The target is a transcription elongation factor from Flavobacteriales.

Target sequence, possibly a single domain: MNKKHIRKDVIQHLIQLKQNEIDALKESERIYAEGADLDEESSLELDDFAQQSQSTDAARSLRVRINQATEDLENFKALKPELVDEITEGNVVFTDKVNFVIGLSFKDFEWENKKFVGISTQAPIFDALVGKRAGDKLEFNGINYTIEEIL

Starting nanobody, numbered sequentially along the chain: QVQLVESGGGSVQAGGSLRLSCAASGNTDSINTMGWFRQGPGKEREGVASIYTAIDDPYYTDSVKGRFTISQDNAKNTIYLQMNSLKPEDTAMYFCAGNSRGVPFPKVPLEEFYWGRGTQVTVSS

Predicted structure:
Amino acid sequence: MNKKHIRKDVIQHLIQLKQNEIDALKESERIYAEGADLDEESSLELDDFAQQSQSTDAARSLRVRINQATEDLENFKALKPELVDEITEGNVVFTDKVNFVIGLSFKDFEWENKKFVGISTQAPIFDALVGKRAGDKLEFNGINYTIEEIL
Amino acid sequence: QVQLVESGGGSVQAGGSLRLSCAASGNTDSINTMGWFRQGPGKEREGVASIYTAIDDPYYTDSVKGRFTISQDNAKNTIYLQMNSLKPEDTAMYFCAGNSRGVPFPKVPLEEFYWGRGTQVTVSS
């Protein structure tokens, strides 16, 4: 199978999963924003005021998370990865343990019955992965990985 | 909607142990790192321990290294904090927290976290 084809398919799957996360956050923000719009015919009772304040804080927090996730996804989509000898941002990395996608933080996910994790360049494990080549080994937190393929 | 539910808080004498649990439920797709913050009387909320759950990568603040151990049960979407050799200065409200980043808690702005309601830990001398 063409390596660029495999990389493309894994990357597009991750992009879709991240977009689904962002969409779910936007829906949650909408729900909390509706909770902040109290009926004006209701007098401002202590309970109503507390609920409006809590819903406003929740919506504001969600907006921050939405903005950050959206920026992260757009930066990831703008990467122009090449097939390379050493692990760098934008690569898909196969190991004898879990597999990695470099450049976008995401929880473990499956693609074609293989487990992947999205790794931010700010994650400690990125420092251990960057610069490794196929056939290299690394130890991270007591786990020994063998790099099998870099796409 | 994400919910984080803590348990295991309580009172203990100095030198004692407690084990906190936190179960995550709802849309956990946006949770990559889970862990604990604490807030003592008159202090700012501080990260205590966190774990990048997909790769079992823990972080500890310096004041708890060697005494606290974070662990997880992925089948139950649950993390645990084993707190040994407790000191009076460990007295605080402990909050379970989670976020979508894969980095130690101190590197993440507080506004990006999901929060539990907190559980009180009191260590008497």

All structures and changes in binding described here come from computation, not experiment.

The first design, G102H+E111D in CDR3, scores far below the starting nanobody. Originally, binder Gly102 just grazes target Ser105 and Ala123, and binder Glu111 rests on target Val64. The variant cannot be placed reliably, so its contacts are unknown. A histidine ring may not fit where glycine sits, but the shorter acid could also be responsible.

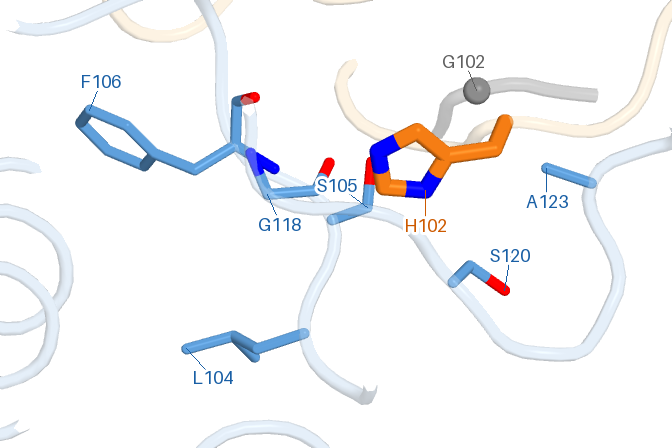
G102H is overlaid on the earlier pose near target Ser105 and Ala123, with the old side chain gray, the new one orange and target residues blue. Each close-up shows one of several predicted models, with close polar atoms joined by dashes; the text counts only contacts that most of the models share.

With R101N+P104L, also in CDR3, predicted affinity decreases sharply. In the parent sequence, binder Arg101 lies against target Gln68 and hydrogen-bonds to it, while binder Pro104 meets target Pro124. No dependable pose emerges afterwards. Asparagine lacks arginine's reach and charge, and leucine lacks proline's backbone restraint, so either could unsettle the loop.

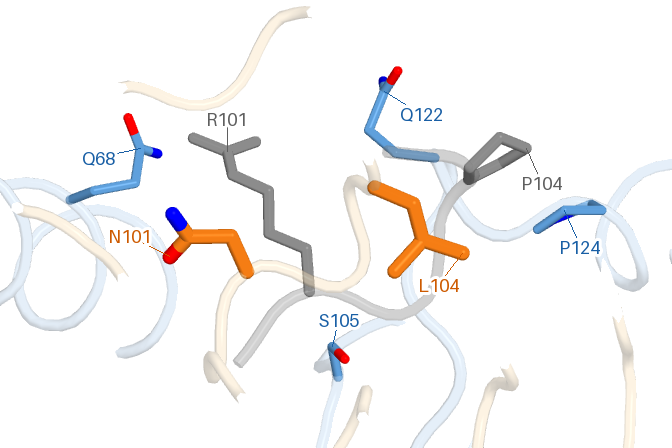
R101N+P104L is shown with target Gln68, Ser105, Gln122 and Pro124.

I55G+G102T comes out far behind in the prediction. Ile55 in CDR2 normally makes a hydrophobic contact with target Ile125, which glycine has no side chain to supply, and threonine adds a branched group at CDR3 position 102. Without a trustworthy model of the complex, the two effects cannot be separated.

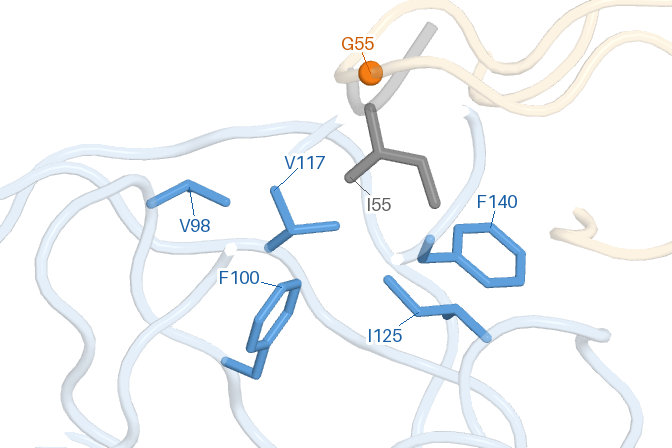
I55G is superimposed on the earlier pose among target Phe100, Val117, Ile125 and Phe140.

For D56N+S100Q, the modelled interface improves, and this becomes the parent sequence. CDR2 residue 56 only brushes target Asn141, whether acid or amide. In CDR3, Ser100 uses its backbone to hydrogen-bond to target Ser105, whereas the longer Gln100 reaches the backbone of target Arg65. Binder Ser30 also gains contact with target Leu25. Glutamine's reach is a plausible explanation, though removing the charge at 56 may contribute.

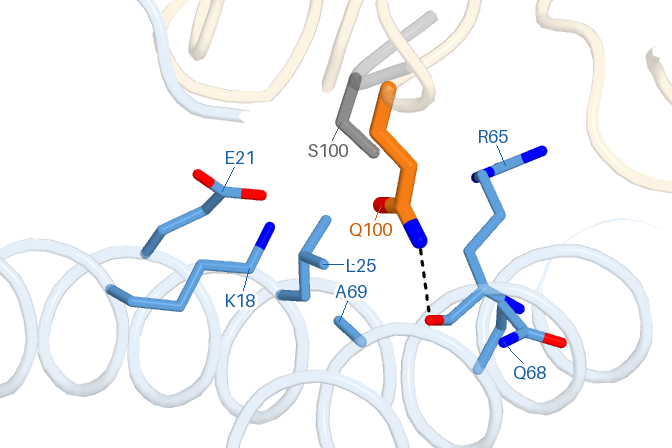
S100Q appears with target Glu21, Leu25, Arg65 and Gln68.

D29N+N56L+D57N+F113M scores far below the new parent sequence. Beforehand, CDR1 Asp29 forms a salt bridge with target Lys107, CDR2 Asp57 engages target Phe140 and Asn141, and the backbone of CDR3 Phe113 hydrogen-bonds to target Arg65. The variant has no convincing placement. Neutralizing Asp29 would remove the charge pairing, but it is only one of four suspects.

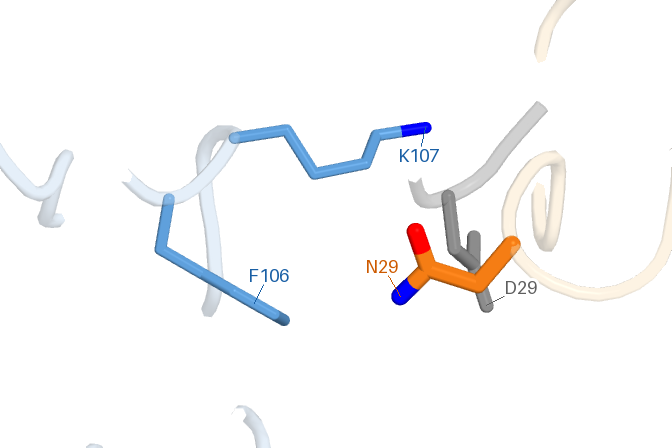
D29N is drawn beside target Phe106 and Lys107.

P58V, alone in CDR2, decreases predicted affinity. Proline and valine both make only glancing contact with target Asn141. Elsewhere, binder Ser30 leaves target Leu25, but new contacts appear, including hydrogen bonds from the binder backbone to target Ser61 and Ser105. The contacts do not explain the decline; perhaps proline helps hold CDR2 in shape.

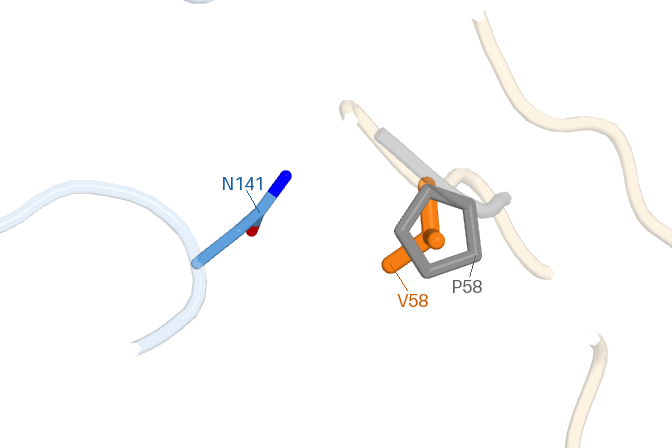
P58V is shown next to target Asn141.

Under Y52R+N56G+D57N+Y114L, the modelled interface deteriorates severely. In the parent sequence, CDR2 Tyr52 hydrogen-bonds to the backbone of target Phe106 and Gly118 and leans on Val117, while CDR3 Tyr114 engages target Arg65. The variant's position is uncertain. Arginine at 52 would bring a charge to a largely hydrophobic patch, a likely cost, although the other substitutions cloud the picture.

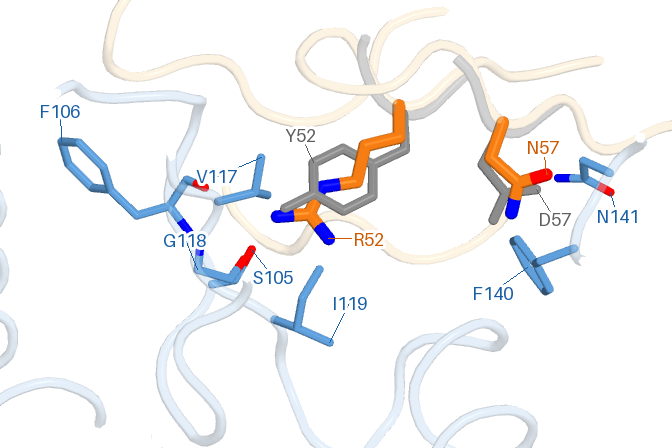
Y52R+D57N is laid onto the earlier pose near target Phe106, Val117, Gly118, Phe140 and Asn141.

P104L by itself falls far behind in the prediction. The contact between binder Pro104 and target Pro124 gives way to a complex with no reliable geometry, so this substitution is damaging even without R101N. Since leucine is also hydrophobic, what matters is probably proline's compact ring or its restraint on CDR3.

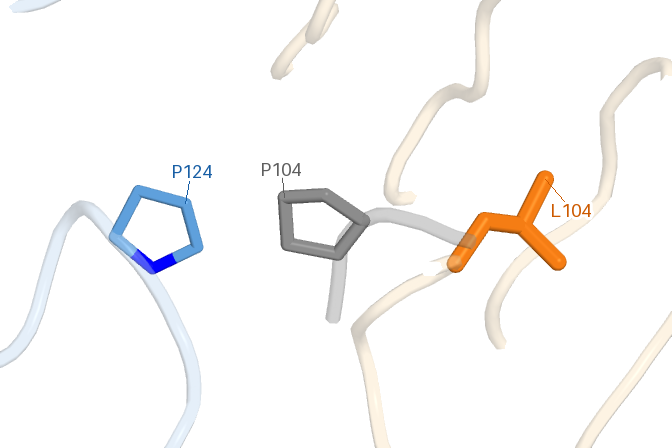
P104L is seen with target Pro124.

R101K scores below the parent sequence. Binder Lys101 still lies against target Gln68, but loses arginine's hydrogen bond to it, along with a bond from its own backbone to target Ser105. The charge is unchanged, which suggests that this site favors the reach and hydrogen-bonding geometry of the guanidinium group.

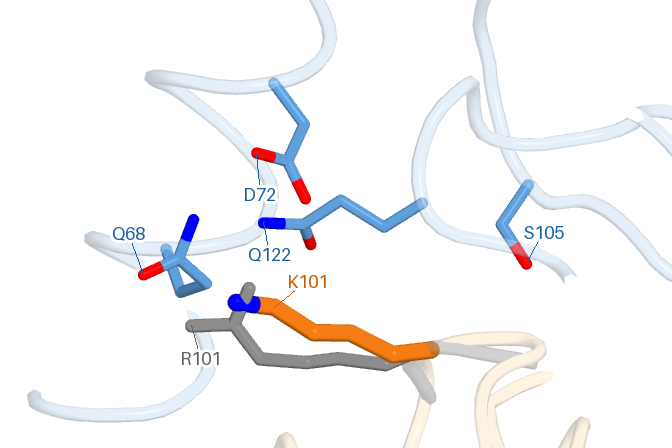
R101K is displayed with target Gln68, Asp72, Ser105 and Gln122.

Predicted affinity decreases steeply with I55G+D57V. In the parent sequence, binder Ile55 covers target Val117 and Ile125, and binder Asp57 sits against target Phe140 while hydrogen-bonding to Asn141. No credible pose remains. Glycine removes hydrophobic bulk and valine removes a polar group, so CDR2 may lose two kinds of grip at once.

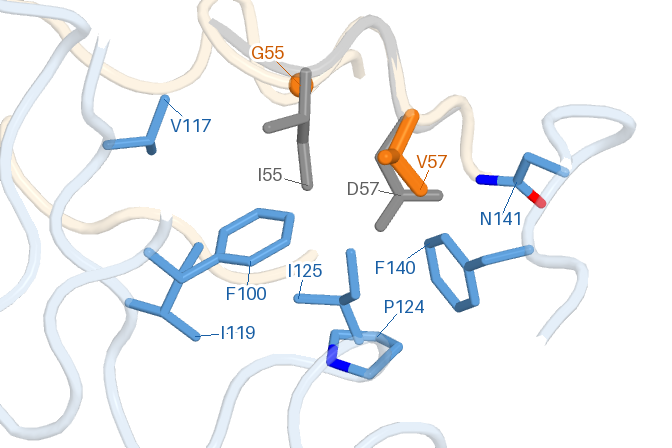
I55G+D57V is overlaid on the earlier pose by target Val117, Ile125, Phe140 and Asn141.

N32I in CDR1 increases predicted affinity and is carried forward. Binder Asn32 hydrogen-bonds to target Ser105 and the backbone of Lys107; Ile32 instead nestles against Ser105 and Phe106. The backbone of binder Glu111 gains a bond to target Ser61, while binder Ser30 loses target Leu25. Burying a nonpolar side chain beside the phenylalanine is apparently worth more than hydrogen bonds that water could also provide.

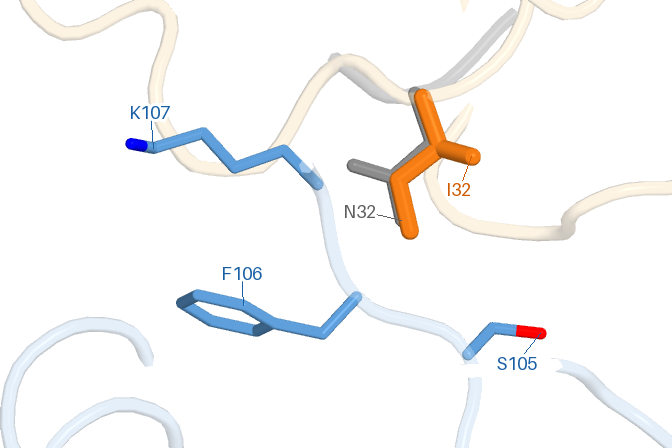
N32I is pictured with target Ser105, Phe106 and Lys107.

I32N+N56V+Q100S+E112D comes out far behind this parent sequence in the prediction. It undoes binder Ile32 and Gln100, which contact target Phe106 and Arg65 respectively, and shortens CDR3 Glu112, which lies on target Val64 and Gln68. The variant cannot be positioned with confidence. Because the starting nanobody has a defined interface with Asn32 and Ser100, the substitutions at 56 or 112 probably add to the damage.

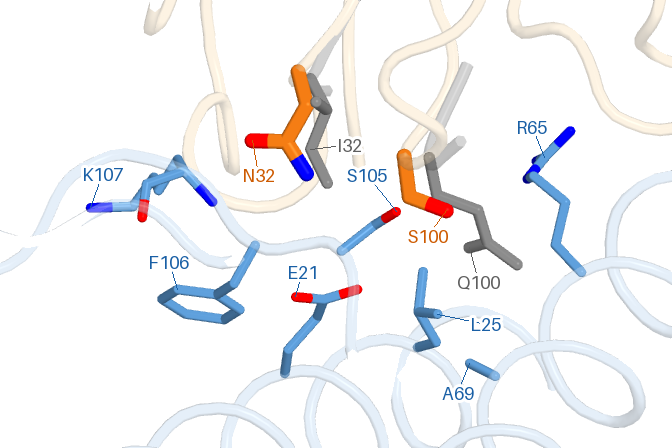
I32N+Q100S is superimposed on the earlier pose with target Arg65, Ser105, Phe106 and Lys107.

The modelled interface deteriorates greatly with S30K+I55S+V103I+Y114L. These binder positions span all three CDRs: Ser30 meets target Glu21, Ile55 target Val117 and Ile125, Val103 target Gln122, and Tyr114 target Arg65. The new arrangement is unresolved. Every design so far that replaces Ile55 fares badly, hinting that its hydrophobic bulk matters, but none changes it alone.

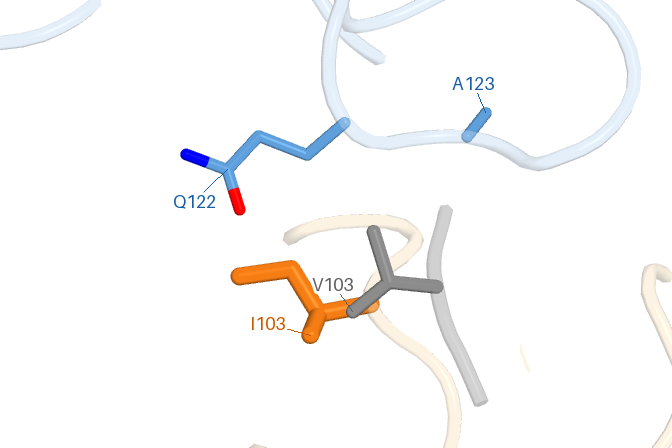
V103I is placed on the earlier pose beside target Gln122 and Ala123.

V103A in CDR3 scores below the parent sequence. Alanine keeps valine's contact with target Gln122, and the differences lie elsewhere. Binder Tyr52 trades target Val117 and Ile119 for Ala123, and binder Glu111 loses its backbone bond to target Ser61. Valine's extra bulk may help seat the surrounding loops.

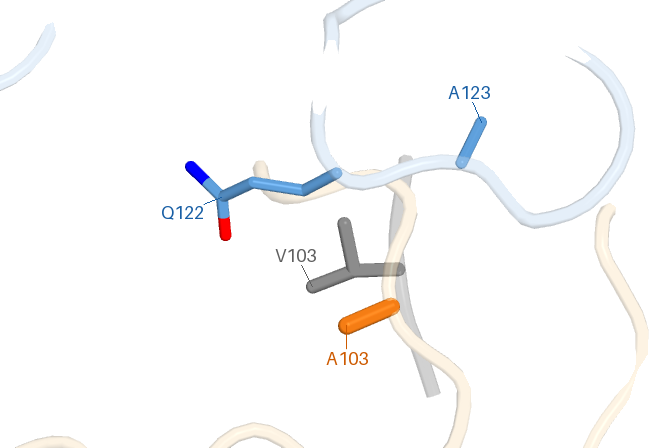
V103A is shown with target Gln122 and Ala123.

D29N+A54V brings a large decrease in predicted affinity. Binder Asn29 loses the salt bridge and now only skims target Lys107 and Glu21. In CDR2, Val54 keeps alanine's contact with target Val117 and adds Lys107 and Asp108, but binder Tyr52 and Ile55 both come off Val117, and binder Gln100 loses its packing against target Arg65. The lost charge pair, crowding by valine, or both could account for the result.

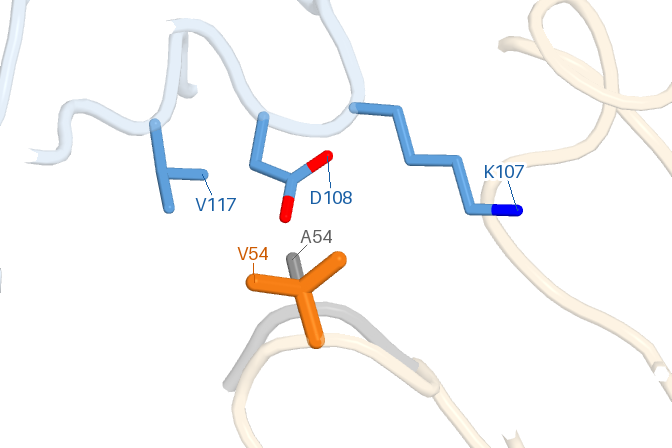
A54V appears among target Lys107, Asp108 and Val117.

S30T+A54I+D57H+G102Y lands far behind in the prediction. In the parent sequence, binder Ala54 fits against target Val117, the backbone of binder Gly102 hydrogen-bonds to target Ser105, and binder Ser30 and Asp57 touch target Glu21 and Phe140 respectively. All four replacements are larger, and no secure pose results. Crowding is a reasonable guess, consistent with the earlier designs that enlarge 54 or 102.

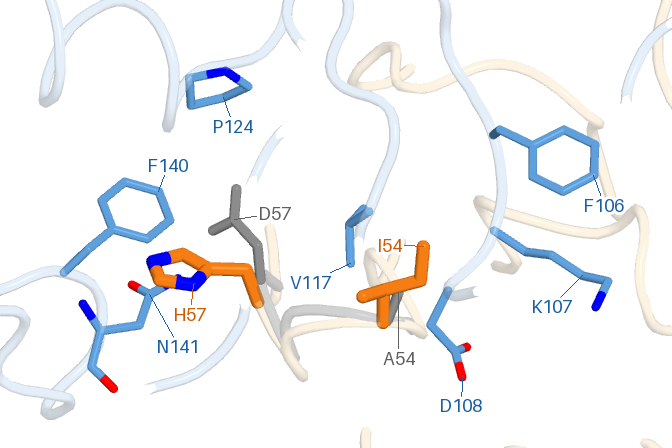
A54I+D57H is overlaid on the earlier pose near target Lys107, Val117, Phe140 and Asn141.

With T28Q+Y59V+E112M+Y114G, the modelled interface improves, and all four substitutions are kept. Binder positions 28 in CDR1 and 59 in CDR2 have no persistent target contact before or after. In CDR3, Met112 gives up glutamate's contacts with target Val64 and Gln68 and merely brushes Ser61, while Gly114 gives up tyrosine's contact with target Arg65. Binder Ser30 now hydrogen-bonds to target Glu21 and Arg65, binder Ile32 shifts from target Ser105 toward Lys107, and binder Tyr52 leaves target Val117. The substituted residues' own contacts do not explain the gain. Removing the ring at 114 may let neighbors settle around Arg65, but no substitution is tested separately.

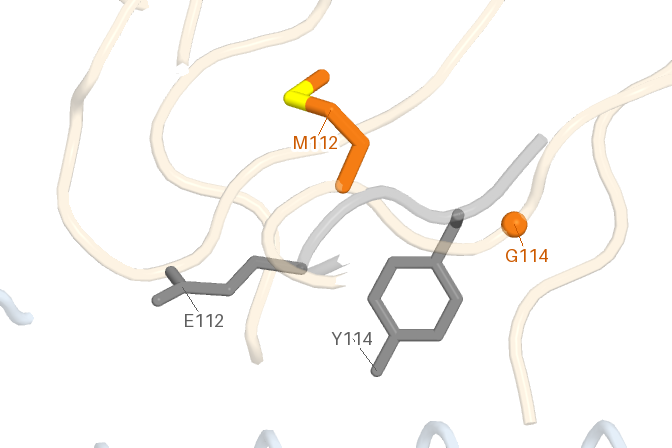
E112M+Y114G is shown with the old binder laid onto the new pose and no target residue close enough to draw.

This design is the best overall. It carries T28Q+N32I+D56N+Y59V+S100Q+E112M+Y114G, scores far above the starting nanobody and has a confidently predicted interface.

Final sequence: QVQLVESGGGSVQAGGSLRLSCAASGNQDSIITMGWFRQGPGKEREGVASIYTAINDPVYTDSVKGRFTISQDNAKNTIYLQMNSLKPEDTAMYFCAGNQRGVPFPKVPLEMFGWGRGTQVTVSS

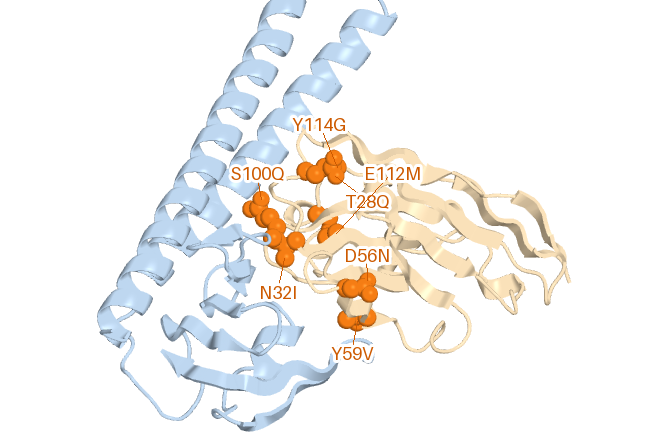
The whole final complex has the target in pale blue and the binder in pale orange, with side chains that differ from the start as orange spheres.

The predictions favor a binder that engages this target with all three CDRs. In CDR1, that means an acid at 29 for target Lys107, a small hydrogen-bonding residue at 30 for target Glu21 and Arg65, and a hydrophobic side chain at 32 against target Phe106. In CDR2, Tyr52 bonds to the backbone of target Gly118, a small Ala54 and a bulkier Ile55 cover target Val117 and Ile125, and Asp57 rests on target Phe140. In CDR3, long polar side chains are favored at 100 and 101: glutamine reaches target Arg65 and Gln68, and arginine ends up in salt bridges with target Glu71 and Asp72. Binder Val103 and Pro104 then meet target Gln122 and Pro124, whereas the original side chains at 112 and 114 appear dispensable.

Single substitutions support Ile32 and argue for keeping Pro58, Arg101, Val103 and especially Pro104. With less certainty, because the evidence comes from combined substitutions, the predictions also disfavor neutralizing Asp29, replacing Tyr52 or Asp57, shrinking Ile55, and adding bulk at 54 or 102.